# Substitutions in a nanobody directed at a ferredoxin–NAD(P)(+) reductase

A proline in a short helical turn marks the site examined here, with nearby strands and a loop completing the surface. The target is a sequence from unclassified Planctomycetota annotated as ferredoxin–NAD(P)(+) reductase (naphthalene dioxygenase/salicylate 5-hydroxylase ferredoxin-specific), possibly a single domain of that protein. The binder is a 122-residue nanobody. Every structure and binding effect described here is computed, not measured.

Target sequence: MPKITFEPTGMSYDVAAGTSYLEFCQDNEVPHDFGCTVGSCGTCRCVVAAAPGAVNEISDDERDTVEMATDFDGARLGCQLVIKGDVSIRPVD

Starting nanobody: QVQLVESGGGVVQAGGSLRLSCAASGSTSNIYSTAWYRQAPGNVRRLVAAILSSGRPLNYEDSVRGRFTISRDNAENTVSLQMNSLKPEDTAIYYCNVYYRDLERGRWRESWGQGTQVTVSS

Predicted structure:
Amino acid sequence: MPKITFEPTGMSYDVAAGTSYLEFCQDNEVPHDFGCTVGSCGTCRCVVAAAPGAVNEISDDERDTVEMATDFDGARLGCQLVIKGDVSIRPVD
Amino acid sequence: QVQLVESGGGVVQAGGSLRLSCAASGSTSNIYSTAWYRQAPGNVRRLVAAILSSGRPLNYEDSVRGRFTISRDNAENTVSLQMNSLKPEDTAIYYCNVYYRDLERGRWRESWGQGTQVTVSS
Repeated sequence: MPKITFEPTGMSYDVAAGTSYLEFCQDNEVPHDFGCTVGSCGTCRCVVAAAPGAVNEISDDERDTVEMATDFDGARLGCQLVIKGDVSIRPVD
Repeated sequence: QVQLVESGGGVVQAGGSLRLSCAASGSTSNIYSTAWYRQAPGNVRRLVAAILSSGRPLNYEDSVRGRFTISRDNAENTVSLQMNSLKPEDTAIYYCNVYYRDLERGRWRESWGQGTQVTVSS
């Protein structure tokens, strides 16, 4: 099963492939900030460490939003993430 | 804001013990968790152990399980890492990290200490 590690606490969770990271955080009370939840704000921005294919591909709209919100290379919006394999996630400023 | 100061590092012989301390100051009432990380030369920074503000340990890296103990002193706003049966491979810079709610920004945030060197000689 895919494993999500929430890096600030080091806690790991086994999830089904195709799991929405937003719904996972809601279900497990993970302390990750979300705002709009539709990818139009940068509140849920995070750095994702994963092998290729472990998350859904970034869309052009998500890329535009995340690049306006942070300078971190490879940042994603947590509300847009679909988990397909093992990932480690760290929210960023 | 939360500021962190690590202490307790040093040089010790293999098999020895050290106790690291992480003292938090500033807006400490909003700390969710504290963690110790370490970084050996040429390697990435890795989680060693984490503890909730309640004092419940969350996780230990497999290589330190049974040898290291993370604990919290509520009266002093400090988190300690007791390191027993030290091995040369435990040599690293050890960093304290807190995850906390920044009420002024309305966000979860992290703070890092500057690190403390632990060197285990064979």

Numbering runs sequentially along each chain and follows no antibody scheme. The proline is target Pro8. Each candidate carries substitutions in the working design, the best nanobody so far, and is compared with it. CDR1, CDR2 and CDR3 are the nanobody's variable loops.

## 1. Positions 101, 108 and 109

With arginine 101 to lysine, tryptophan 108 to aspartate and arginine 109 to tyrosine, all in CDR3, predicted binding comes out weaker than for the working design. Originally, binder Arg101 forms a salt bridge with target Asp33, while binder Trp108 lies against target Pro31, His32 and Asp33 and makes a backbone hydrogen bond to Asp33.

The candidate docks differently. Its Lys101 hydrogen-bonds to the backbone of target Ala69, its Asp108 pairs with target Arg45, and its Tyr109 makes no lasting contact. These interactions apparently fail to compensate for the lost hold on the target loop.

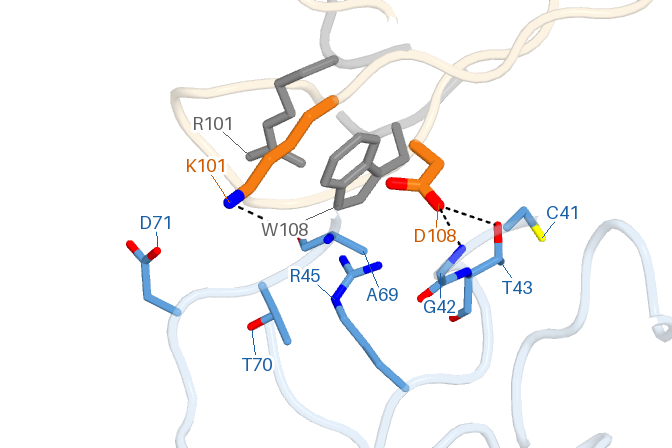
Tryptophan 108 to aspartate and arginine 101 to lysine near target Arg45 and Ala69, with the old binder laid onto the new pose, old side chains gray, new ones orange and target residues blue. In every panel, a dashed line is a polar contact in that particular model; a bond that most other predictions lack is treated as absent in the text.

## 2. Positions 32, 106 and 109

Tyrosine 32 to phenylalanine, glycine 106 to asparagine and arginine 109 to tyrosine give a large decline in predicted affinity, with no reliable pose. Binder Tyr32, in CDR1, rests on target Thr9 and Pro31; the other two positions only graze the target. Phenylalanine keeps the ring, so the missing hydroxyl or altered CDR3 flexibility may be responsible.

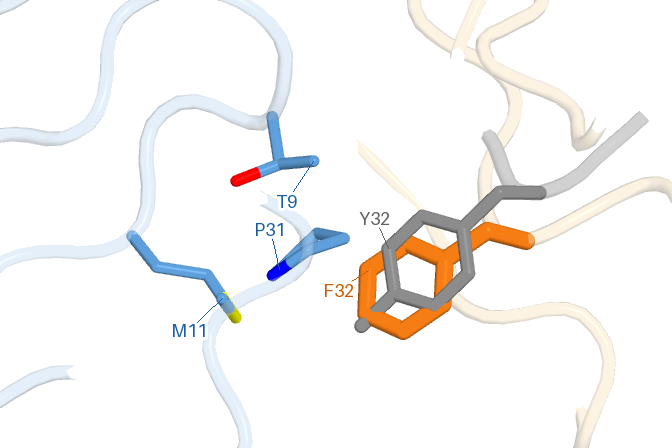
Tyrosine 32 to phenylalanine beside target Thr9, Met11 and Pro31.

## 3. Positions 32, 97, 99 and 106

With tyrosine 32 to aspartate, asparagine 97 to glycine, tyrosine 99 to phenylalanine and glycine 106 to glutamine, the binder is predicted to hold the target far less firmly. No dependable complex emerges. Binder Tyr99, in CDR3, normally contacts target Phe6, Pro8 and Pro31 and hydrogen-bonds to the Pro31 backbone. Aromatic rings stack well against prolines, and this candidate loses both the ring at 32 and the hydroxyl at 99.

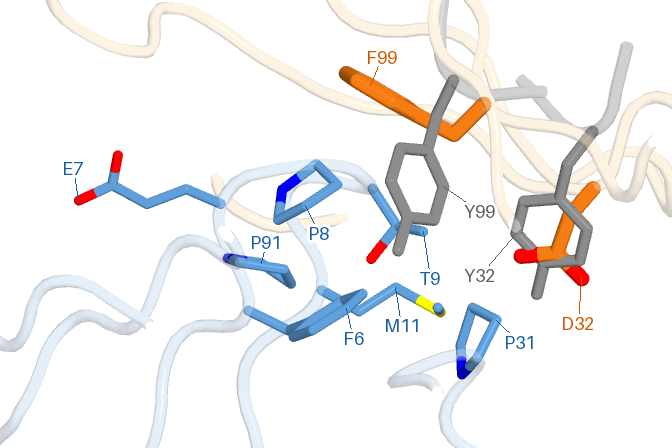
Tyrosine 99 to phenylalanine and tyrosine 32 to aspartate near target Phe6, Pro8, Thr9 and Pro31.

## 4. Positions 33, 99, 101 and 107

According to the prediction, the candidate with serine 33 to leucine, tyrosine 99 to alanine, arginine 101 to lysine and arginine 107 to histidine binds far worse. Its placement is uncertain. Alanine removes the ring that sits between the target prolines, and histidine probably cannot sustain the salt bridge from binder Arg107 to target Asp93. The individual effects cannot be separated.

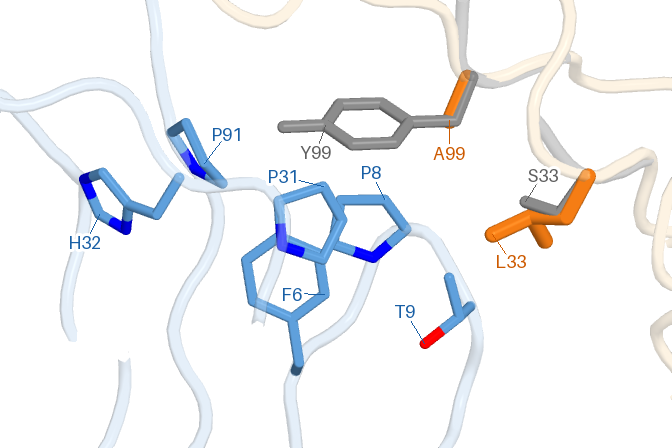
Tyrosine 99 to alanine and serine 33 to leucine, laid onto the earlier pose near target Phe6, Pro8 and Pro31.

## 5. Positions 33, 97, 108 and 109

With serine 33 to threonine, asparagine 97 to tyrosine, tryptophan 108 to methionine and arginine 109 to histidine, computed binding comes out far weaker. The binder finds no convincing position. Methionine lacks the broad face that tryptophan presents to target Pro31 and His32, and the larger residues at binder positions 33 and 97 may crowd target Pro8.

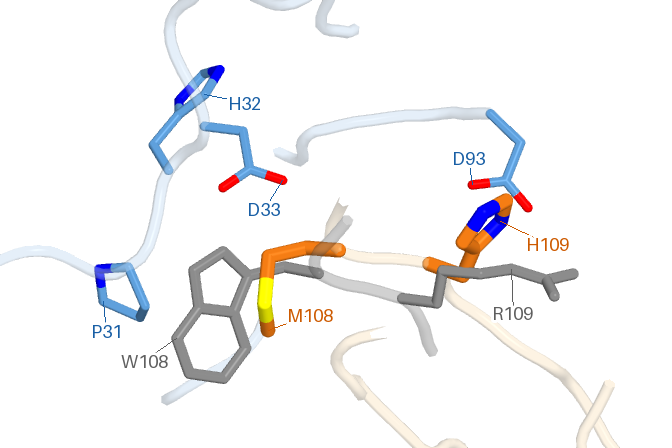
Tryptophan 108 to methionine and arginine 109 to histidine near target Pro31, His32, Asp33 and Asp93.

## 6. Position 101

Arginine 101 to asparagine produces a steep decline in predicted affinity. This substitution alone leaves the pose unresolved. Asparagine is shorter and neutral, so the result suggests that the salt bridge to target Asp33 anchors the interface.

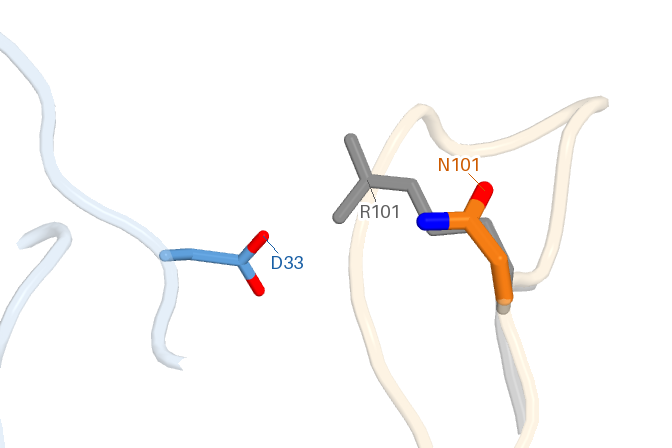
Arginine 101 to asparagine beside target Asp33.

## 7. Positions 33, 101, 103 and 107

With serine 33 to alanine, arginine 101 to tyrosine, leucine 103 to serine and arginine 107 to tyrosine, the modelled binder holds the target much less firmly. No trustworthy pose results. Replacing binder Arg107 removes a like charge near target Arg45, but the tyrosines cannot form the salt bridges to target Asp33 and Asp93, probably the greater cost.

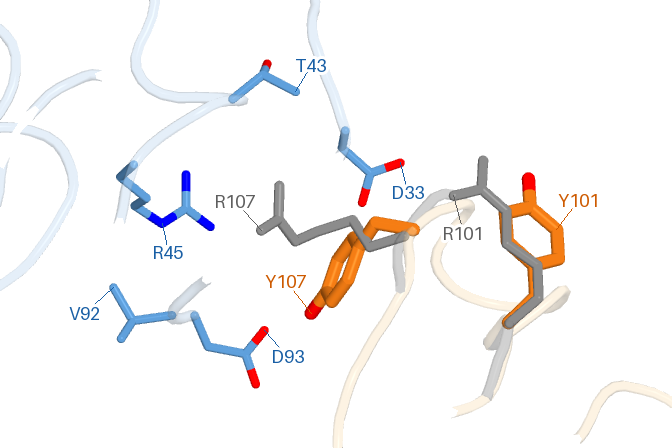
Arginines 101 and 107 to tyrosine, laid onto the earlier pose near target Asp33, Arg45 and Asp93.

## 8. Positions 33, 97, 99 and 106

The candidate with serine 33 to aspartate, asparagine 97 to isoleucine, tyrosine 99 to asparagine and glycine 106 to tyrosine is predicted to bind worse. The pose shifts. The binder's new Asp33 forms a salt bridge with target Arg90, which binder Asn99 also touches and hydrogen-bonds to. The other two positions contribute little contact. This polar arrangement seems a poor exchange for tyrosine packing against target Phe6, Pro8 and Pro31.

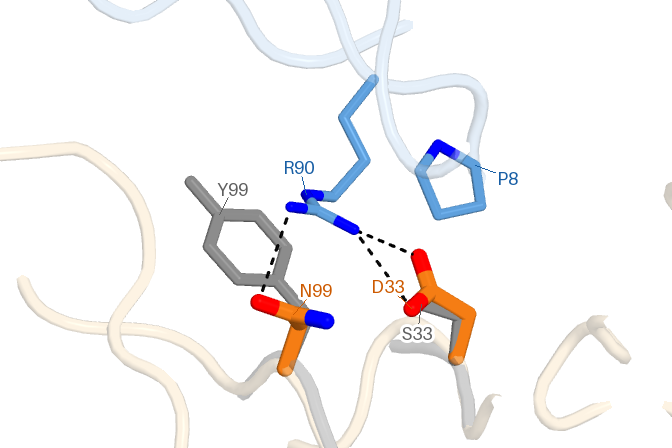
Tyrosine 99 to asparagine and serine 33 to aspartate near target Pro8 and Arg90, with the old binder laid onto the new pose.

## 9. Positions 99, 106, 109 and 110

With tyrosine 99 to leucine, glycine 106 to proline, arginine 109 to tyrosine and glutamate 110 to serine, predicted binding comes out much weaker. The docking is unreliable. Leucine is hydrophobic but has no hydroxyl to offer the target Pro31 backbone, and proline restricts CDR3. Serine also gives up binder Glu110's packing on target Pro8 and its salt bridge with target Arg90.

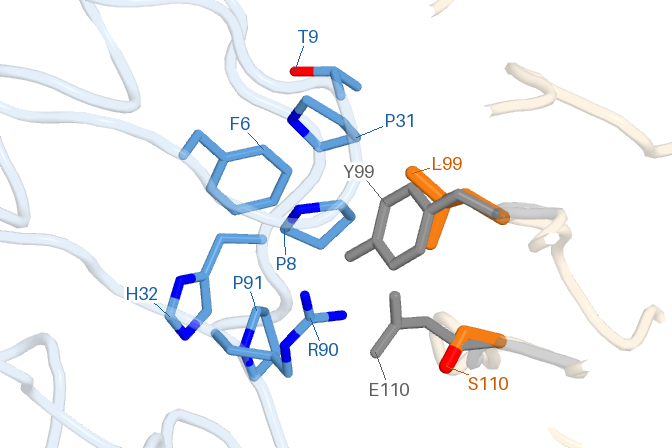
Tyrosine 99 to leucine and glutamate 110 to serine, laid onto the earlier pose near target Pro8, Pro31 and Arg90.

## 10. Positions 33, 50, 97 and 107

Serine 33 to leucine, alanine 50 to tyrosine, asparagine 97 to tyrosine and arginine 107 to asparagine bring a large decline in computed affinity. No credible pose remains. The first three add bulk where the binder only brushes target Pro8 and Thr9, which may hold the surfaces apart. The fourth removes the charge paired with target Asp93.

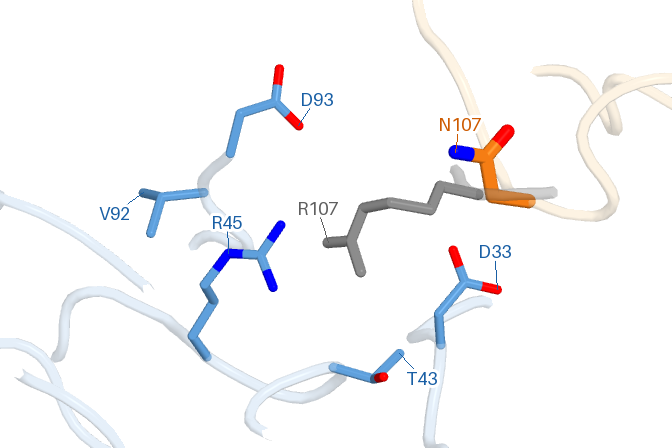
Arginine 107 to asparagine near target Asp33, Arg45 and Asp93.

## 11. Positions 35, 99, 106 and 107

With alanine 35 to valine, tyrosine 99 to phenylalanine, glycine 106 to arginine and arginine 107 to threonine, the binder is expected to hold the target far less firmly. Its orientation is undetermined. Valine adds bulk beside target Pro8, phenylalanine again lacks the hydroxyl, and threonine cannot form a salt bridge with target Asp93. Any of these could contribute.

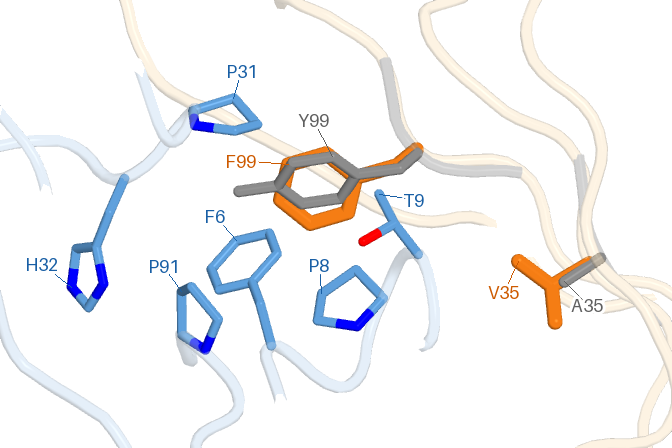
Tyrosine 99 to phenylalanine and alanine 35 to valine, laid onto the earlier pose near target Phe6, Pro8 and Pro31.

## 12. Position 56

According to the prediction, the arginine 56 to glutamate candidate binds better than the working design, and it takes that role. Neither side chain at this CDR2 position makes lasting contact with the target, so the contacts do not explain the gain.

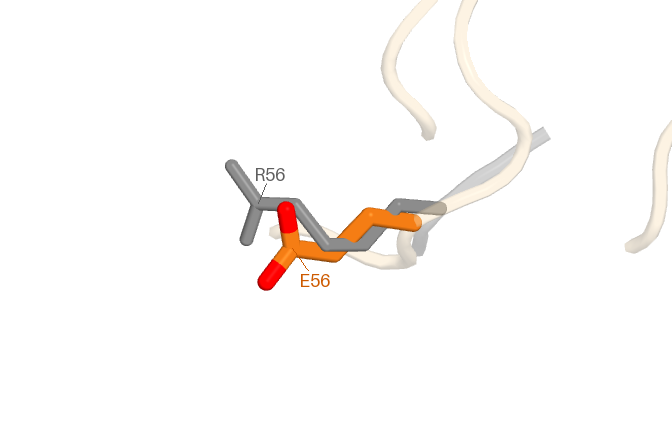
Arginine 56 to glutamate, with no target residue close enough to be drawn.

## 13. Position 33

With serine 33 to tyrosine, predicted binding comes out far weaker, and the complex has no dependable geometry. Binder Ser33, in CDR1, lies just against target Pro8 and Thr9. Because this substitution is isolated, it suggests that the space there cannot accommodate a large ring.

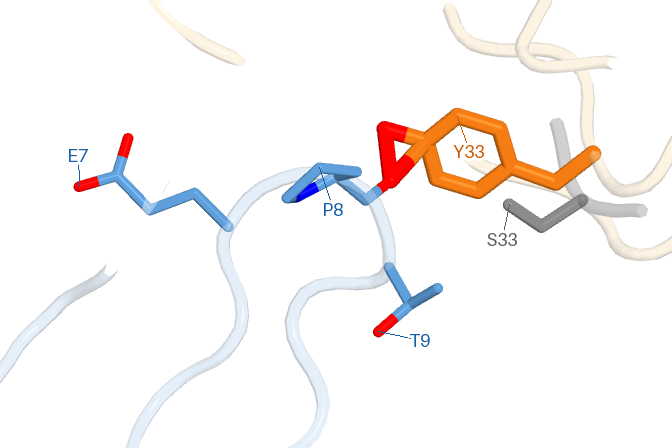
Serine 33 to tyrosine beside target Glu7, Pro8 and Thr9.

## 14. Positions 54, 58 and 108

Serine 54 to asparagine, leucine 58 to threonine and tryptophan 108 to tyrosine improve predicted affinity, and all three enter the working design. Binder Leu58, in CDR2, lies against target Thr9 and Met11. Threonine keeps the Met11 contact and adds a hydrogen bond to the Thr9 backbone. Binder Tyr108 covers less of the target loop but retains the Pro31 contact and the backbone bond to Asp33. Position 54 stays off the interface.

Nearby, binder Ser33 now hydrogen-bonds to the target Pro8 backbone and presses on Thr9, and binder Leu52 meets target Met11, although binder Glu110 leaves Pro8. A closer fit around the target's turn plausibly explains the gain.

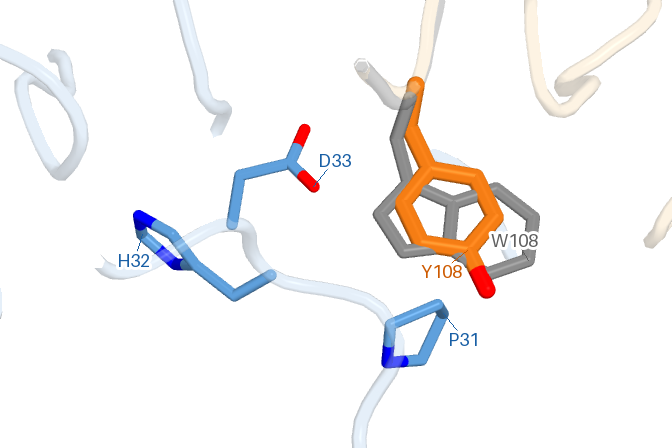
Tryptophan 108 to tyrosine beside target Pro31, His32 and Asp33.

## 15. Positions 33, 58, 104 and 107

With serine 33 to alanine, threonine 58 to isoleucine, glutamate 104 to aspartate and arginine 107 to tyrosine, the binder is predicted to hold the target much less firmly. Alanine and isoleucine lack hydroxyls, and the hydrogen bonds to the backbone of target Pro8 and Thr9 disappear, as does packing by binder Leu52 and Asn59. Binder Tyr107 trades the salt bridge to target Asp93 for contact with target Asp33, while position 104 remains free. The lost polar interactions likely outweigh the new packing.

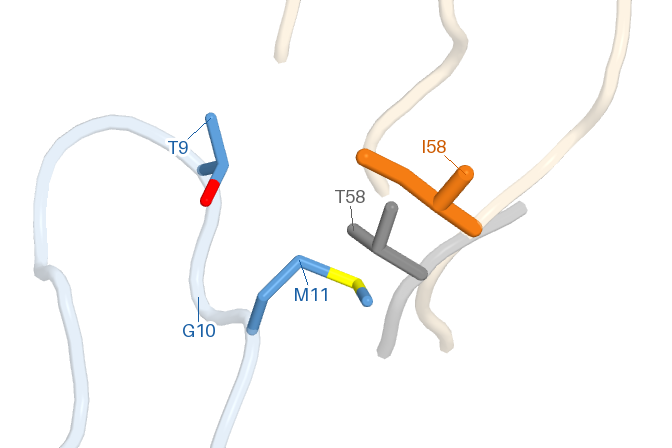
Threonine 58 to isoleucine beside target Thr9, Gly10 and Met11.

## 16. Positions 56, 58, 103 and 108

The candidate with glutamate 56 to arginine, threonine 58 to leucine, leucine 103 to glutamate and tyrosine 108 to tryptophan is predicted to bind worse. Tryptophan regains its wider coverage of the target loop, but leucine loses the hydrogen bond to target Thr9, and binder Ser33 and Leu52 lose their recently gained contacts. Positions 56 and 103 make no lasting contact, although undoing the favorable substitution at 56 may contribute.

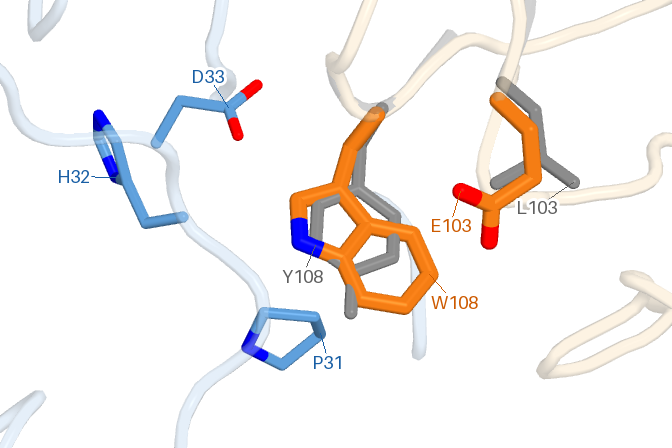
Tyrosine 108 to tryptophan and leucine 103 to glutamate, with target Pro31, His32 and Asp33.

## 17. Positions 57, 106, 108 and 110

With proline 57 to valine, glycine 106 to tyrosine, tyrosine 108 to tryptophan and glutamate 110 to serine, predicted binding comes out stronger, and all four are carried forward. Binder Trp108 packs against target Asp33 as well as Pro31 and keeps the backbone bond. Binder Val57 stays clear of the target, and Tyr106 merely grazes it.

Serine 110 gives up the salt bridge to target Arg90, which is evidently dispensable here. Binder Tyr37 exchanges its hydrogen bond to Arg90 for packing against target Glu7 and Arg90. Binder Thr58 gains target Gly10, while binder Leu52 leaves target Met11. Improved packing may explain the result, but no single substitution can be credited.

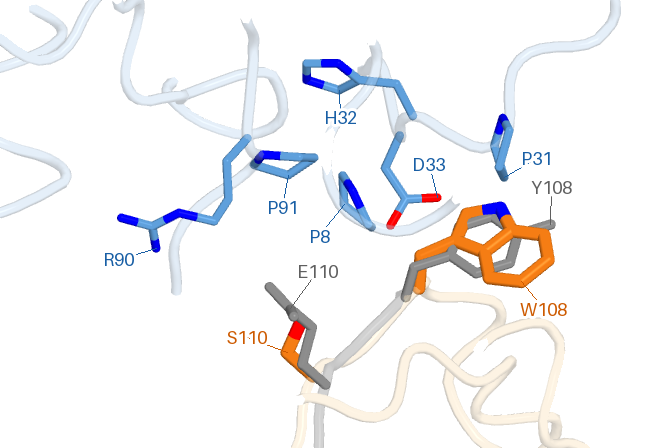
Tyrosine 108 to tryptophan and glutamate 110 to serine near target Pro31, Asp33 and Arg90.

## 18. Positions 50, 59 and 99

Alanine 50 to isoleucine, asparagine 59 to histidine and tyrosine 99 to lysine cause a large decline in predicted affinity, leaving no reliable pose. Lysine brings a charge to the nonpolar patch of target Phe6, Pro8 and Pro31. Isoleucine may crowd target Thr9 and Gly10, and histidine may disrupt binder Asn59's hydrogen bond to the Gly10 backbone.

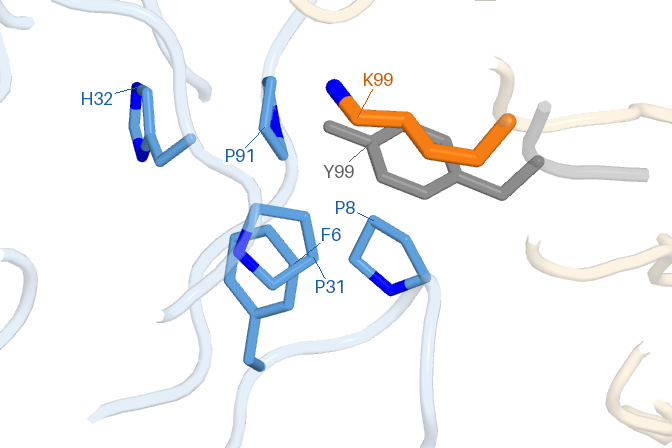
Tyrosine 99 to lysine near target Phe6, Pro8 and Pro31.

## The resulting design

Candidate 17 is the best overall. It is predicted to bind far better than the starting nanobody, with moderate confidence in the modelled interface. It carries Asn54, Glu56, Val57, Thr58, Tyr106 and Ser110, with the original tryptophan restored at 108.

Final sequence: QVQLVESGGGVVQAGGSLRLSCAASGSTSNIYSTAWYRQAPGNVRRLVAAILSNGEVTNYEDSVRGRFTISRDNAENTVSLQMNSLKPEDTAIYYCNVYYRDLERYRWRSSWGQGTQVTVSS

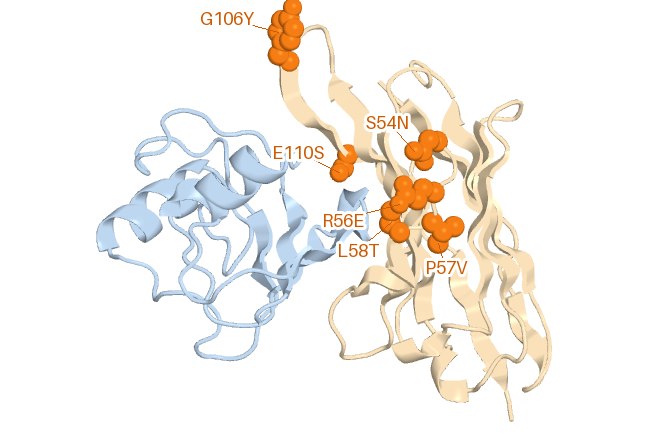
The whole final complex, with the target pale blue, the binder pale orange and side chains that differ from the start as orange spheres.

## What the target wants from a binder

The predictions favor aromatic side chains against the target's prolines: binder Tyr99 on Phe6, Pro8 and Pro31, Tyr32 on Thr9 and Pro31, and tryptophan or tyrosine at 108 on Pro31. Every candidate replacing Tyr99 or Tyr32 fares worse, although always with other substitutions present. Binder Arg101, paired with target Asp33, has direct support from a single substitution.

Along the target's Pro8–Gly10 backbone, the predictions favor compact hydrogen-bonding residues: binder Ser33, Thr58 and Asn59. Framework Tyr37 and Trp112 supply packing against target Arg90, where a salt bridge is optional. Glutamate is preferred to arginine at binder position 56, for reasons the contacts do not reveal.

The predictions argue against a large ring at binder position 33 and loss of Arg101. Less certainly, they disfavor added bulk at 35, 50 or 97, hydrophobic replacements for Thr58, nonaromatic residues at 108 and replacement of Arg107.